# Fitting a helical minibinder to a DUF4160 protein

An aspartate in a loop just beyond a helix is the most distinctive residue of this site, offering both a negative charge and an accessible backbone. It belongs to the target, a DUF4160 domain-containing protein from Eubacteriales. Every structure and outcome here comes from a predictive model, and no binding has been measured.

Target sequence: MPKYYEFKVCGYYLYYTASCVIEAMHVHASDRKLTEAGSAKFFVKNDGDTTLEKQGSLTDREVRKIRAFIKEHYKEMYLKWVELADTGFYGEK

Starting minibinder, 91 residues: QQQQQEEEWEEEQEEAFQAAFRARLREVMEIIQDIVQDALANGNPEEGEALQQREQALIKAFIKRRLAIRRRYRKLLREKKKAQEQQKKKG

Backbone model:
Amino acid sequence: MPKYYEFKVCGYYLYYTASCVIEAMHVHASDRKLTEAGSAKFFVKNDGDTTLEKQGSLTDREVRKIRAFIKEHYKEMYLKWVELADTGFYGEK
Amino acid sequence: QQQQQEEEWEEEQEEAFQAAFRARLREVMEIIQDIVQDALANGNPEEGEALQQREQALIKAFIKRRLAIRRRYRKLLREKKKAQEQQKKKG
């Protein structure tokens, strides 16, 4: 699972799955590598806003902090996304 | 009539692929340009130069991956057409 960054954001790694050719740009958040049971998942829109698909074990405060981080850095994250994925931002035609 | 509808469907899929490819390439180039302009505006030319050097590699990787998907898709379409032609010759 490729990571967006080597550092944690709010105690969680942010990563994505390269095998999802039909899913729009997304961000998984997990404190353990590759564990989906407790992970959160966000879809990223073209303005950096997100749709929370799954909250996992994250608190509302942690979700808000991660969403703020994505809003600030989504363009850089998008460049990492397009290196491996064929889709673009969430809500595109 | 069925064969004509399949050919129109295949052409629509190719056109959709080309449209999506061009849209993604435009987005990548626009986002790279935005980040470069932000770095230059903030007086950080070293970050701007580093991203410009990475830009060609990012675009190359994107194009290479999309062309490989297109090749696989075209190969599957050719195999499907050959199977249909063999079925028609037997029928």

The binder presents two helices. Helix 1 lays Val28, Ile31, Ile32 and Ile35 against the target helix carrying Lys75, Tyr78, Leu79 and Val82. Helix 2 reaches the end of that helix and the loop aspartate, Asp86. All mutations are in the binder, and each mutant is compared with its parent, the best design so far.

## 1. Glu27 and Leu51

Problem: What follows from p.Glu27Tyr in helix 1 and p.Leu51Tyr in helix 2?

Solution: Predicted binding is about the same, and the parent stays. Glu27 hydrogen-bonds to the target's Tyr78 but lies near the like charge of Glu92, while Leu51 only grazes Leu79. The model cannot place the mutant reliably, so what the tyrosines touch is unknown.

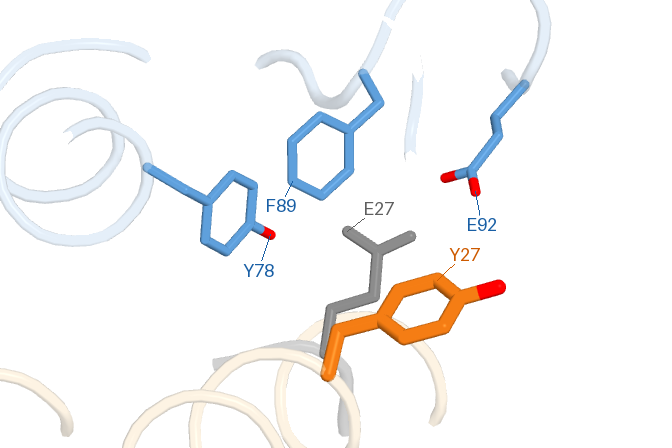
The p.Glu27Tyr site with Tyr78, Phe89 and Glu92, showing the old side chain in gray, the new in orange and target residues in blue. Here and below, any dashes link polar atoms that lie close in one sampled model; some don't hold up in repeat predictions, and the text doesn't count them.

## 2. Arg24 and Arg65

Problem: How does the binder respond to p.Arg24Lys in helix 1 and p.Arg65Ser in helix 2?

Solution: The prediction hardly moves, so the parent remains. Arg24 forms a salt bridge with the target's Glu92. Arg65 forms one with Asp86 and hydrogen-bonds to the backbone of Val82, Glu83 and Ala85. Serine is too short to reproduce that network, but the mutant's pose is uncertain and the tie goes unexplained.

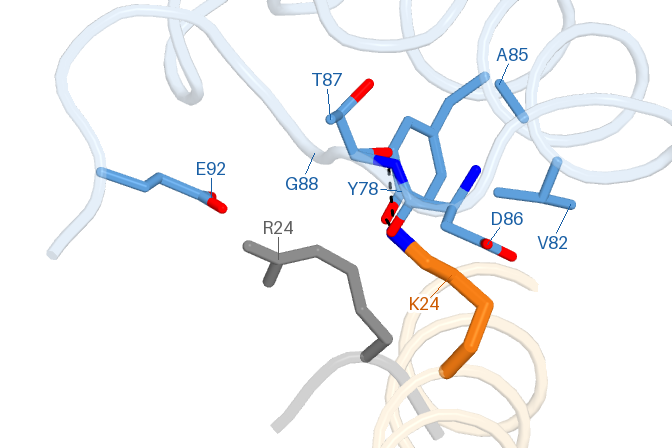
The p.Arg24Lys site with target residues including Thr87, Gly88 and Glu92.

## 3. Arg24 and Arg65

Problem: What about p.Arg24His with p.Arg65Val?

Solution: This mutant is predicted to bind more weakly and is dropped. No dependable pose emerges. Histidine is mostly neutral and valine cannot donate side-chain hydrogen bonds, so losing both positive charges beside an acidic surface may contribute.

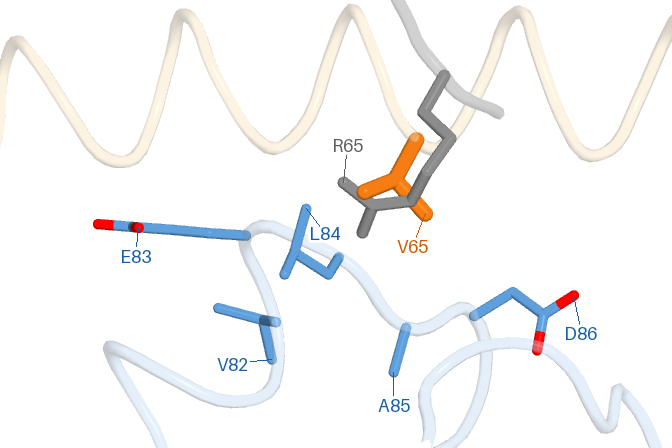
The p.Arg65Val site with the target's Val82 through Asp86.

## 4. Arg24 and Arg65

Problem: And if p.Arg24His accompanies p.Arg65Gly?

Solution: The mutant comes out behind in the prediction, with an unresolved pose, and the parent stays. Glycine removes the side chain that reached Asp86 and tends to loosen helices. Yet this mutant shares His24 with the previous one, so the cost cannot be assigned to position 65.

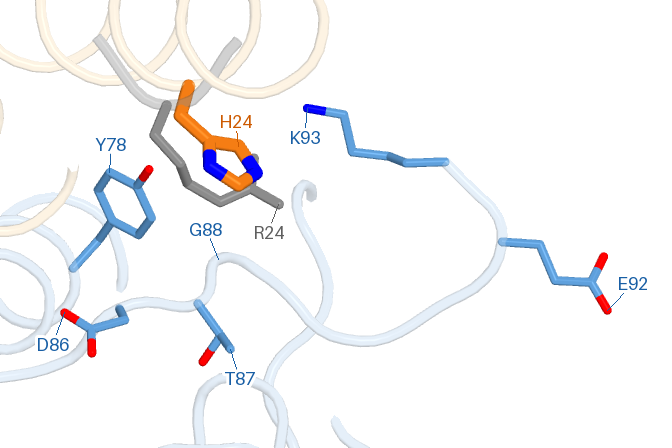
The p.Arg24His site with target residues including Asp86, Thr87 and Glu92.

## 5. Leu58 and Arg65

Problem: What do p.Leu58Lys and p.Arg65Tyr do to helix 2?

Solution: The mutant draws level in the prediction and is not kept. Leu58 rests against the target's Leu79 and Glu83, whereas lysine merely brushes Leu79. Tyr65 leans on Glu83 without the arginine's polar network.

The binder also shifts: its Arg24 hydrogen-bonds to Tyr78, Val28 meets Leu79 and Phe62 meets Val82, while Ile35 leaves Leu79. The new contacts may offset the losses.

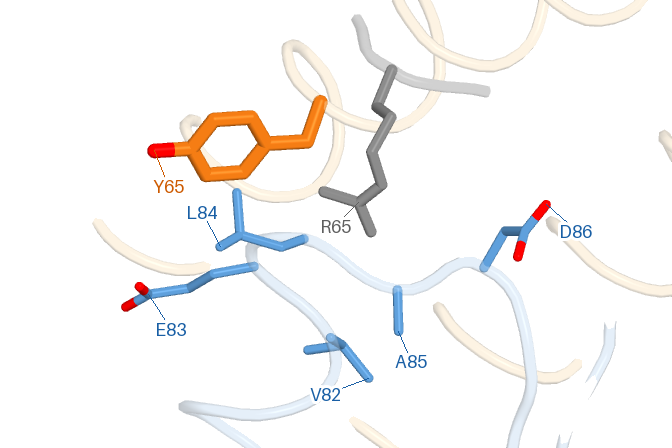
The p.Arg65Tyr site with the target's Val82 through Asp86.

## 6. Ile35 and Arg65

Problem: How does p.Ile35Glu in helix 1 fare alongside p.Arg65His?

Solution: Weaker binding is predicted, and the parent holds. Ile35 covers the target's Lys75 and Leu79. A charge beside that leucine could be costly, as could histidine's shorter reach toward Asp86, but the pose is too doubtful to check either idea.

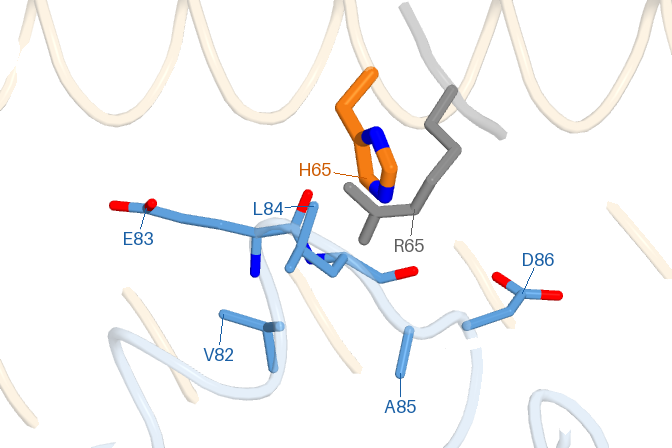
The p.Arg65His site with the target's Val82 through Asp86.

## 7. Glu27 and Ile31

Problem: What comes of p.Glu27Lys and p.Ile31Val, a turn apart in helix 1?

Solution: Predicted binding is essentially unchanged, so neither is retained. Lys27 gives up the target's Tyr78, touches Phe89 and turns the repulsion with Glu92 into a salt bridge. Val31, a carbon smaller than isoleucine, keeps Lys75, Tyr78 and Leu79 but no longer reaches Phe89. Gain and loss may cancel.

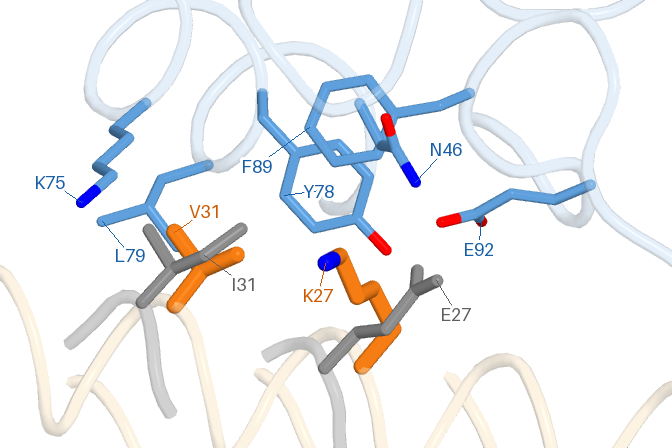
The p.Glu27Lys and p.Ile31Val sites with target residues including Tyr78, Phe89 and Glu92.

## 8. Glu27 and Arg66

Problem: Where does p.Glu27Gln with p.Arg66Glu in helix 2 leave the design?

Solution: The prediction is about even, and the parent continues. Gln27 trades the target's Tyr78 for a hydrogen bond to Glu92, which loses its salt bridge with the binder's Arg24. Glu66 replaces a hydrogen bond to the Asp86 backbone with a like charge nearby. In effect, the repulsion seems just to move.

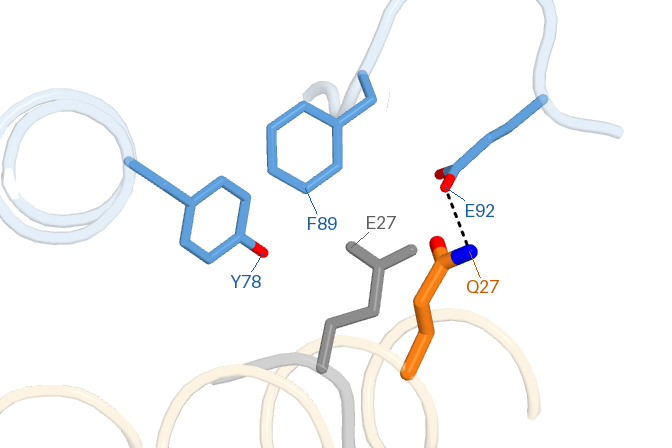
The p.Glu27Gln site with the target's Tyr78, Phe89 and Glu92.

## 9. Glu27 and Val28

Problem: What happens with the neighbors p.Glu27Phe and p.Val28Trp?

Solution: The pair comes out behind in the prediction and is discarded. The parent's Glu27 bonds to the target's Tyr78, and its compact Val28 touches Val82. Two large rings might crowd the facing helices, though no trustworthy pose is available to show it.

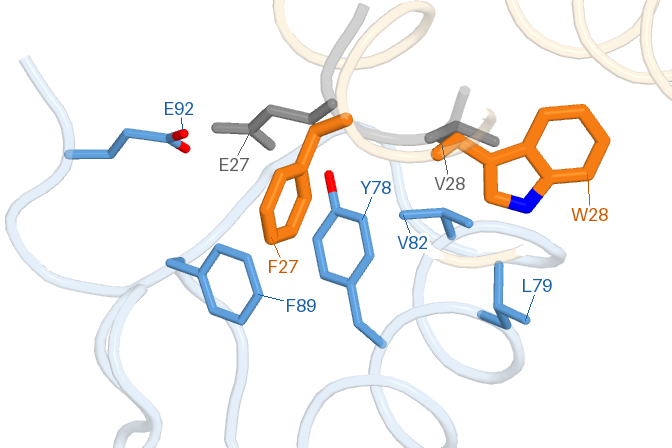
The p.Glu27Phe and p.Val28Trp sites with target residues including Tyr78, Leu79 and Val82.

## 10. Arg54 and Phe62

Problem: What is the effect of p.Arg54Lys and p.Phe62Met in helix 2?

Solution: The mutant is predicted to bind more tightly and becomes the parent. Lys54 has no lasting contact where arginine paired with the target's Glu83, and the binder's Ile35 leaves Leu79. Met62, however, settles against Val82, which phenylalanine scarcely reached. A flexible hydrophobic chain may fit there better, although the two mutations are not tested separately.

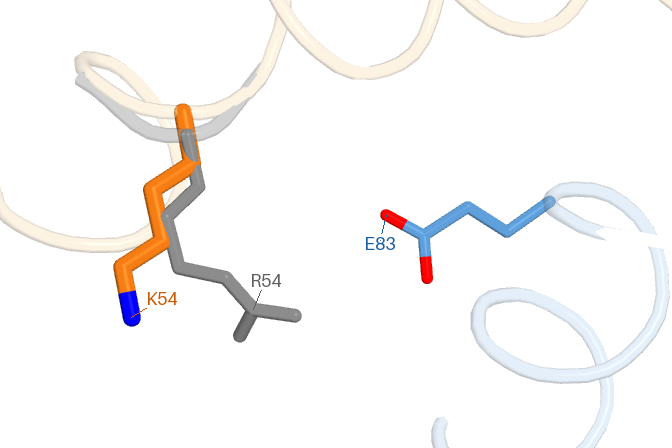
The p.Arg54Lys site with the target's Glu83.

## 11. Glu27 and Ile69

Problem: How do p.Glu27Asn in helix 1 and p.Ile69His in helix 2 perform?

Solution: This mutant comes out far ahead in the prediction, and both mutations carry forward. Asn27 loses the hydrogen bond to the target's Tyr78 but lies against it and Phe89, and bonds to Glu92 where glutamate faced a like charge. His69 keeps isoleucine's contact with Asp86 and adds a hydrogen bond to the Val21 backbone.

Elsewhere, the binder's Arg72 and Tyr73 reach Val21 and Ile22, Val28 moves from Val82 to Leu79, and Asp34 sits less snugly against Lys75. Relieving repulsion while engaging a second loop plausibly explains the gain, which belongs to the pair.

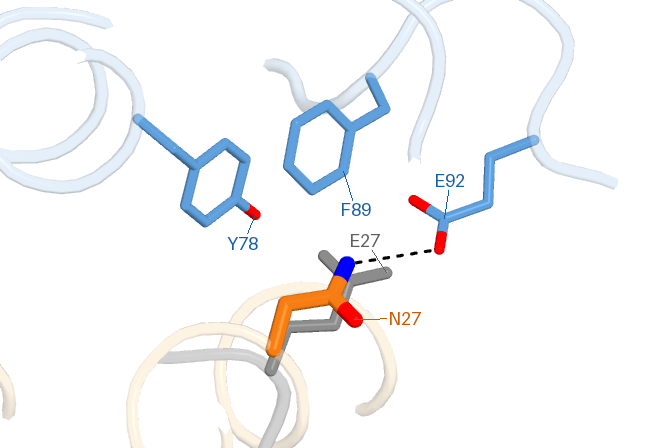
The p.Glu27Asn site with the target's Tyr78, Phe89 and Glu92.

## 12. Ala23 and Leu76

Problem: What do p.Ala23Gln in helix 1 and p.Leu76Tyr in helix 2 bring?

Solution: Tighter binding is predicted, making this the new parent. Gln23 reaches the target's Glu92, where alanine had no steady partner. Tyr76 takes over leucine's contact with Ile22, and the binder's Arg65 is back against Leu84. The larger side chains may cover more of the site's edges.

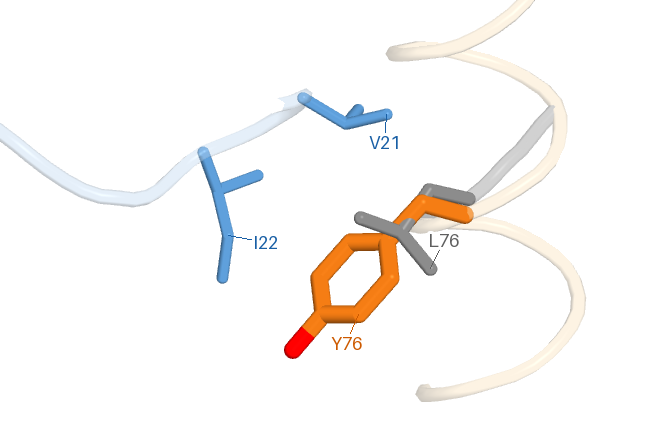
The p.Leu76Tyr site with the target's Val21 and Ile22.

## 13. Asp34 and Arg65

Problem: What results from p.Asp34Glu in helix 1 with p.Arg65Met?

Solution: The mutant is predicted to bind more weakly and is set aside. Glu34 preserves the salt bridge with the target's Lys75. Met65 lies along Leu84, Ala85 and Asp86 but supplies neither arginine's hydrogen bonds nor its charge.

The binder's Arg24 and His69 gain polar contacts with Asp86, and Asn27 with Tyr78, yet Arg72 loses Val21 and Asp86, and Tyr73 loses Ile22. A looser hold on both loops may be the cost.

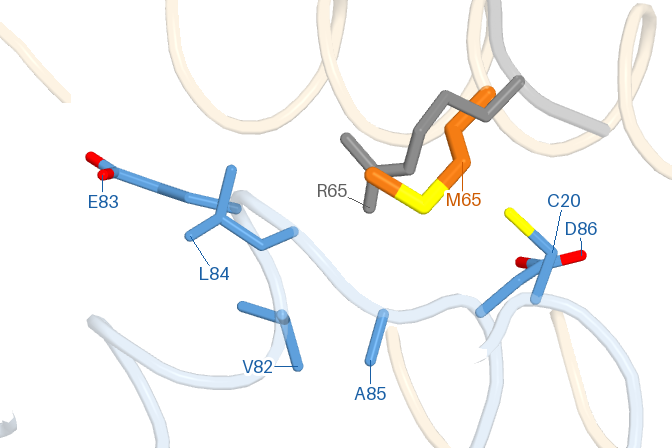
The p.Arg65Met site with target residues including Leu84, Ala85 and Asp86.

## 14. Phe17 and Asp34

Problem: What if p.Asp34Glu is paired with p.Phe17Lys, also in helix 1?

Solution: The parent stays, as this mutant comes out behind in the prediction. Neither residue at 17 steadily touches the target. Glu34 keeps its salt bridge and nestles against Lys75, and Asn27 bonds to Tyr78. However, the binder's Ile31 loses Phe89, and His69 and Arg72 lose their links to Val21. Both Glu34 mutants lose contact with that loop, which casts suspicion on the longer acid without isolating it.

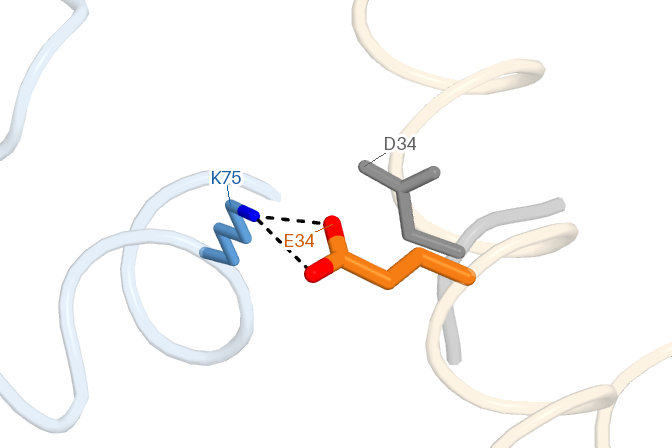
The p.Asp34Glu site with the target's Lys75.

## 15. Gln23 and Arg24

Problem: How does helix 1 take p.Gln23Glu and p.Arg24Phe?

Solution: Much weaker binding is predicted, and neither mutation is kept. Glu23 loses glutamine's contact with the target's Glu92. Phe24 spreads across Tyr78, Val82 and Asp86 through Gly88, and its backbone bonds to Tyr78, but arginine's hydrogen bond to the Asp86 backbone disappears.

The binder's Val28, Asp34 and Ile35 gain contacts along the target helix, while His69 loses its bond to Val21. Extra packing apparently cannot repay adding an acid and removing a base beside an acidic loop.

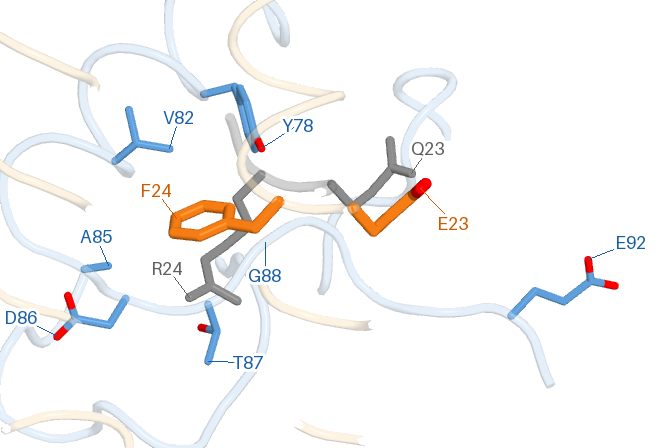
The p.Gln23Glu and p.Arg24Phe sites with target residues including Tyr78, Asp86 and Glu92.

## 16. Gln56 and Ala61

Problem: What changes with p.Gln56Arg and p.Ala61Gln in helix 2?

Solution: The prediction shows no real difference, and the parent stands. Neither original residue holds a target contact. Arg56 adds none and Gln61 just skims the target's Glu83, so both probably lie too far out to matter.

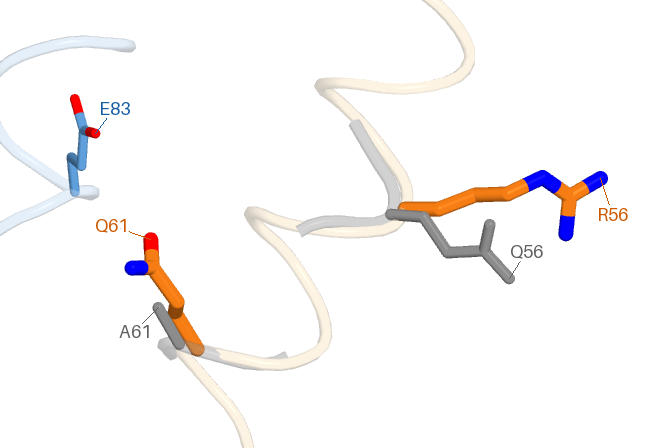
The p.Gln56Arg and p.Ala61Gln sites with the target's Glu83.

## What this target wants

The best design is mutant 12, carrying p.Ala23Gln, p.Glu27Asn, p.Arg54Lys, p.Phe62Met, p.Ile69His and p.Leu76Tyr. It comes out far ahead of the start in the prediction, with a confidently modelled interface.

Final sequence: QQQQQEEEWEEEQEEAFQAAFRQRLRNVMEIIQDIVQDALANGNPEEGEALQQKEQALIKAMIKRRLAHRRRYRKYLREKKKAQEQQKKKG

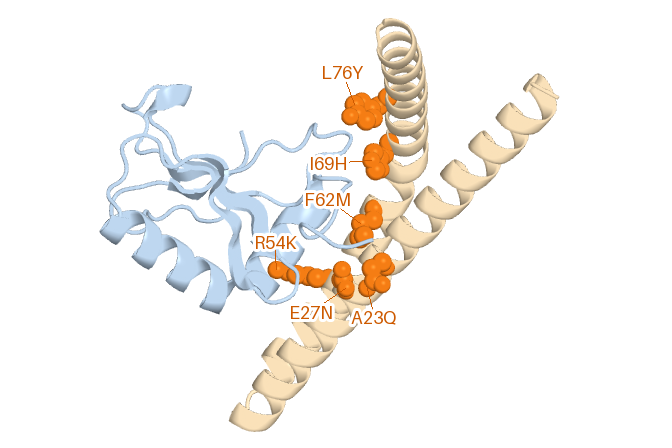
The final complex, with the target in pale blue, the binder in pale orange and side chains that differ from the start as orange spheres.

The predictions favor a core of aliphatic side chains at binder positions 28, 31, 32, 51, 58 and 62, covering the target's Tyr78, Leu79, Val82 and Phe89, with Asp34 pairing with Lys75 at the rim.

Along the acidic loop, they favor hydrogen-bond donors: neutral Gln23 and Asn27 beside the target's Glu92, and Arg24, Arg65 and Arg72 around Asp86. Arg65 also bonds to the backbone at the helix end. Some mutants lacking it tie with their parent, but none comes out ahead. The binder's His69, Arg72, Tyr73 and Tyr76 extend the interface to Val21 and Ile22, bonding to backbone and covering hydrophobic side chains.

Since mutations come in pairs, single-position lessons remain inferences. The predictions lean against acids facing Glu92, neutral replacements for Arg24, paired bulky rings at 27 and 28, and changes that loosen the hold on the target's Val21 loop.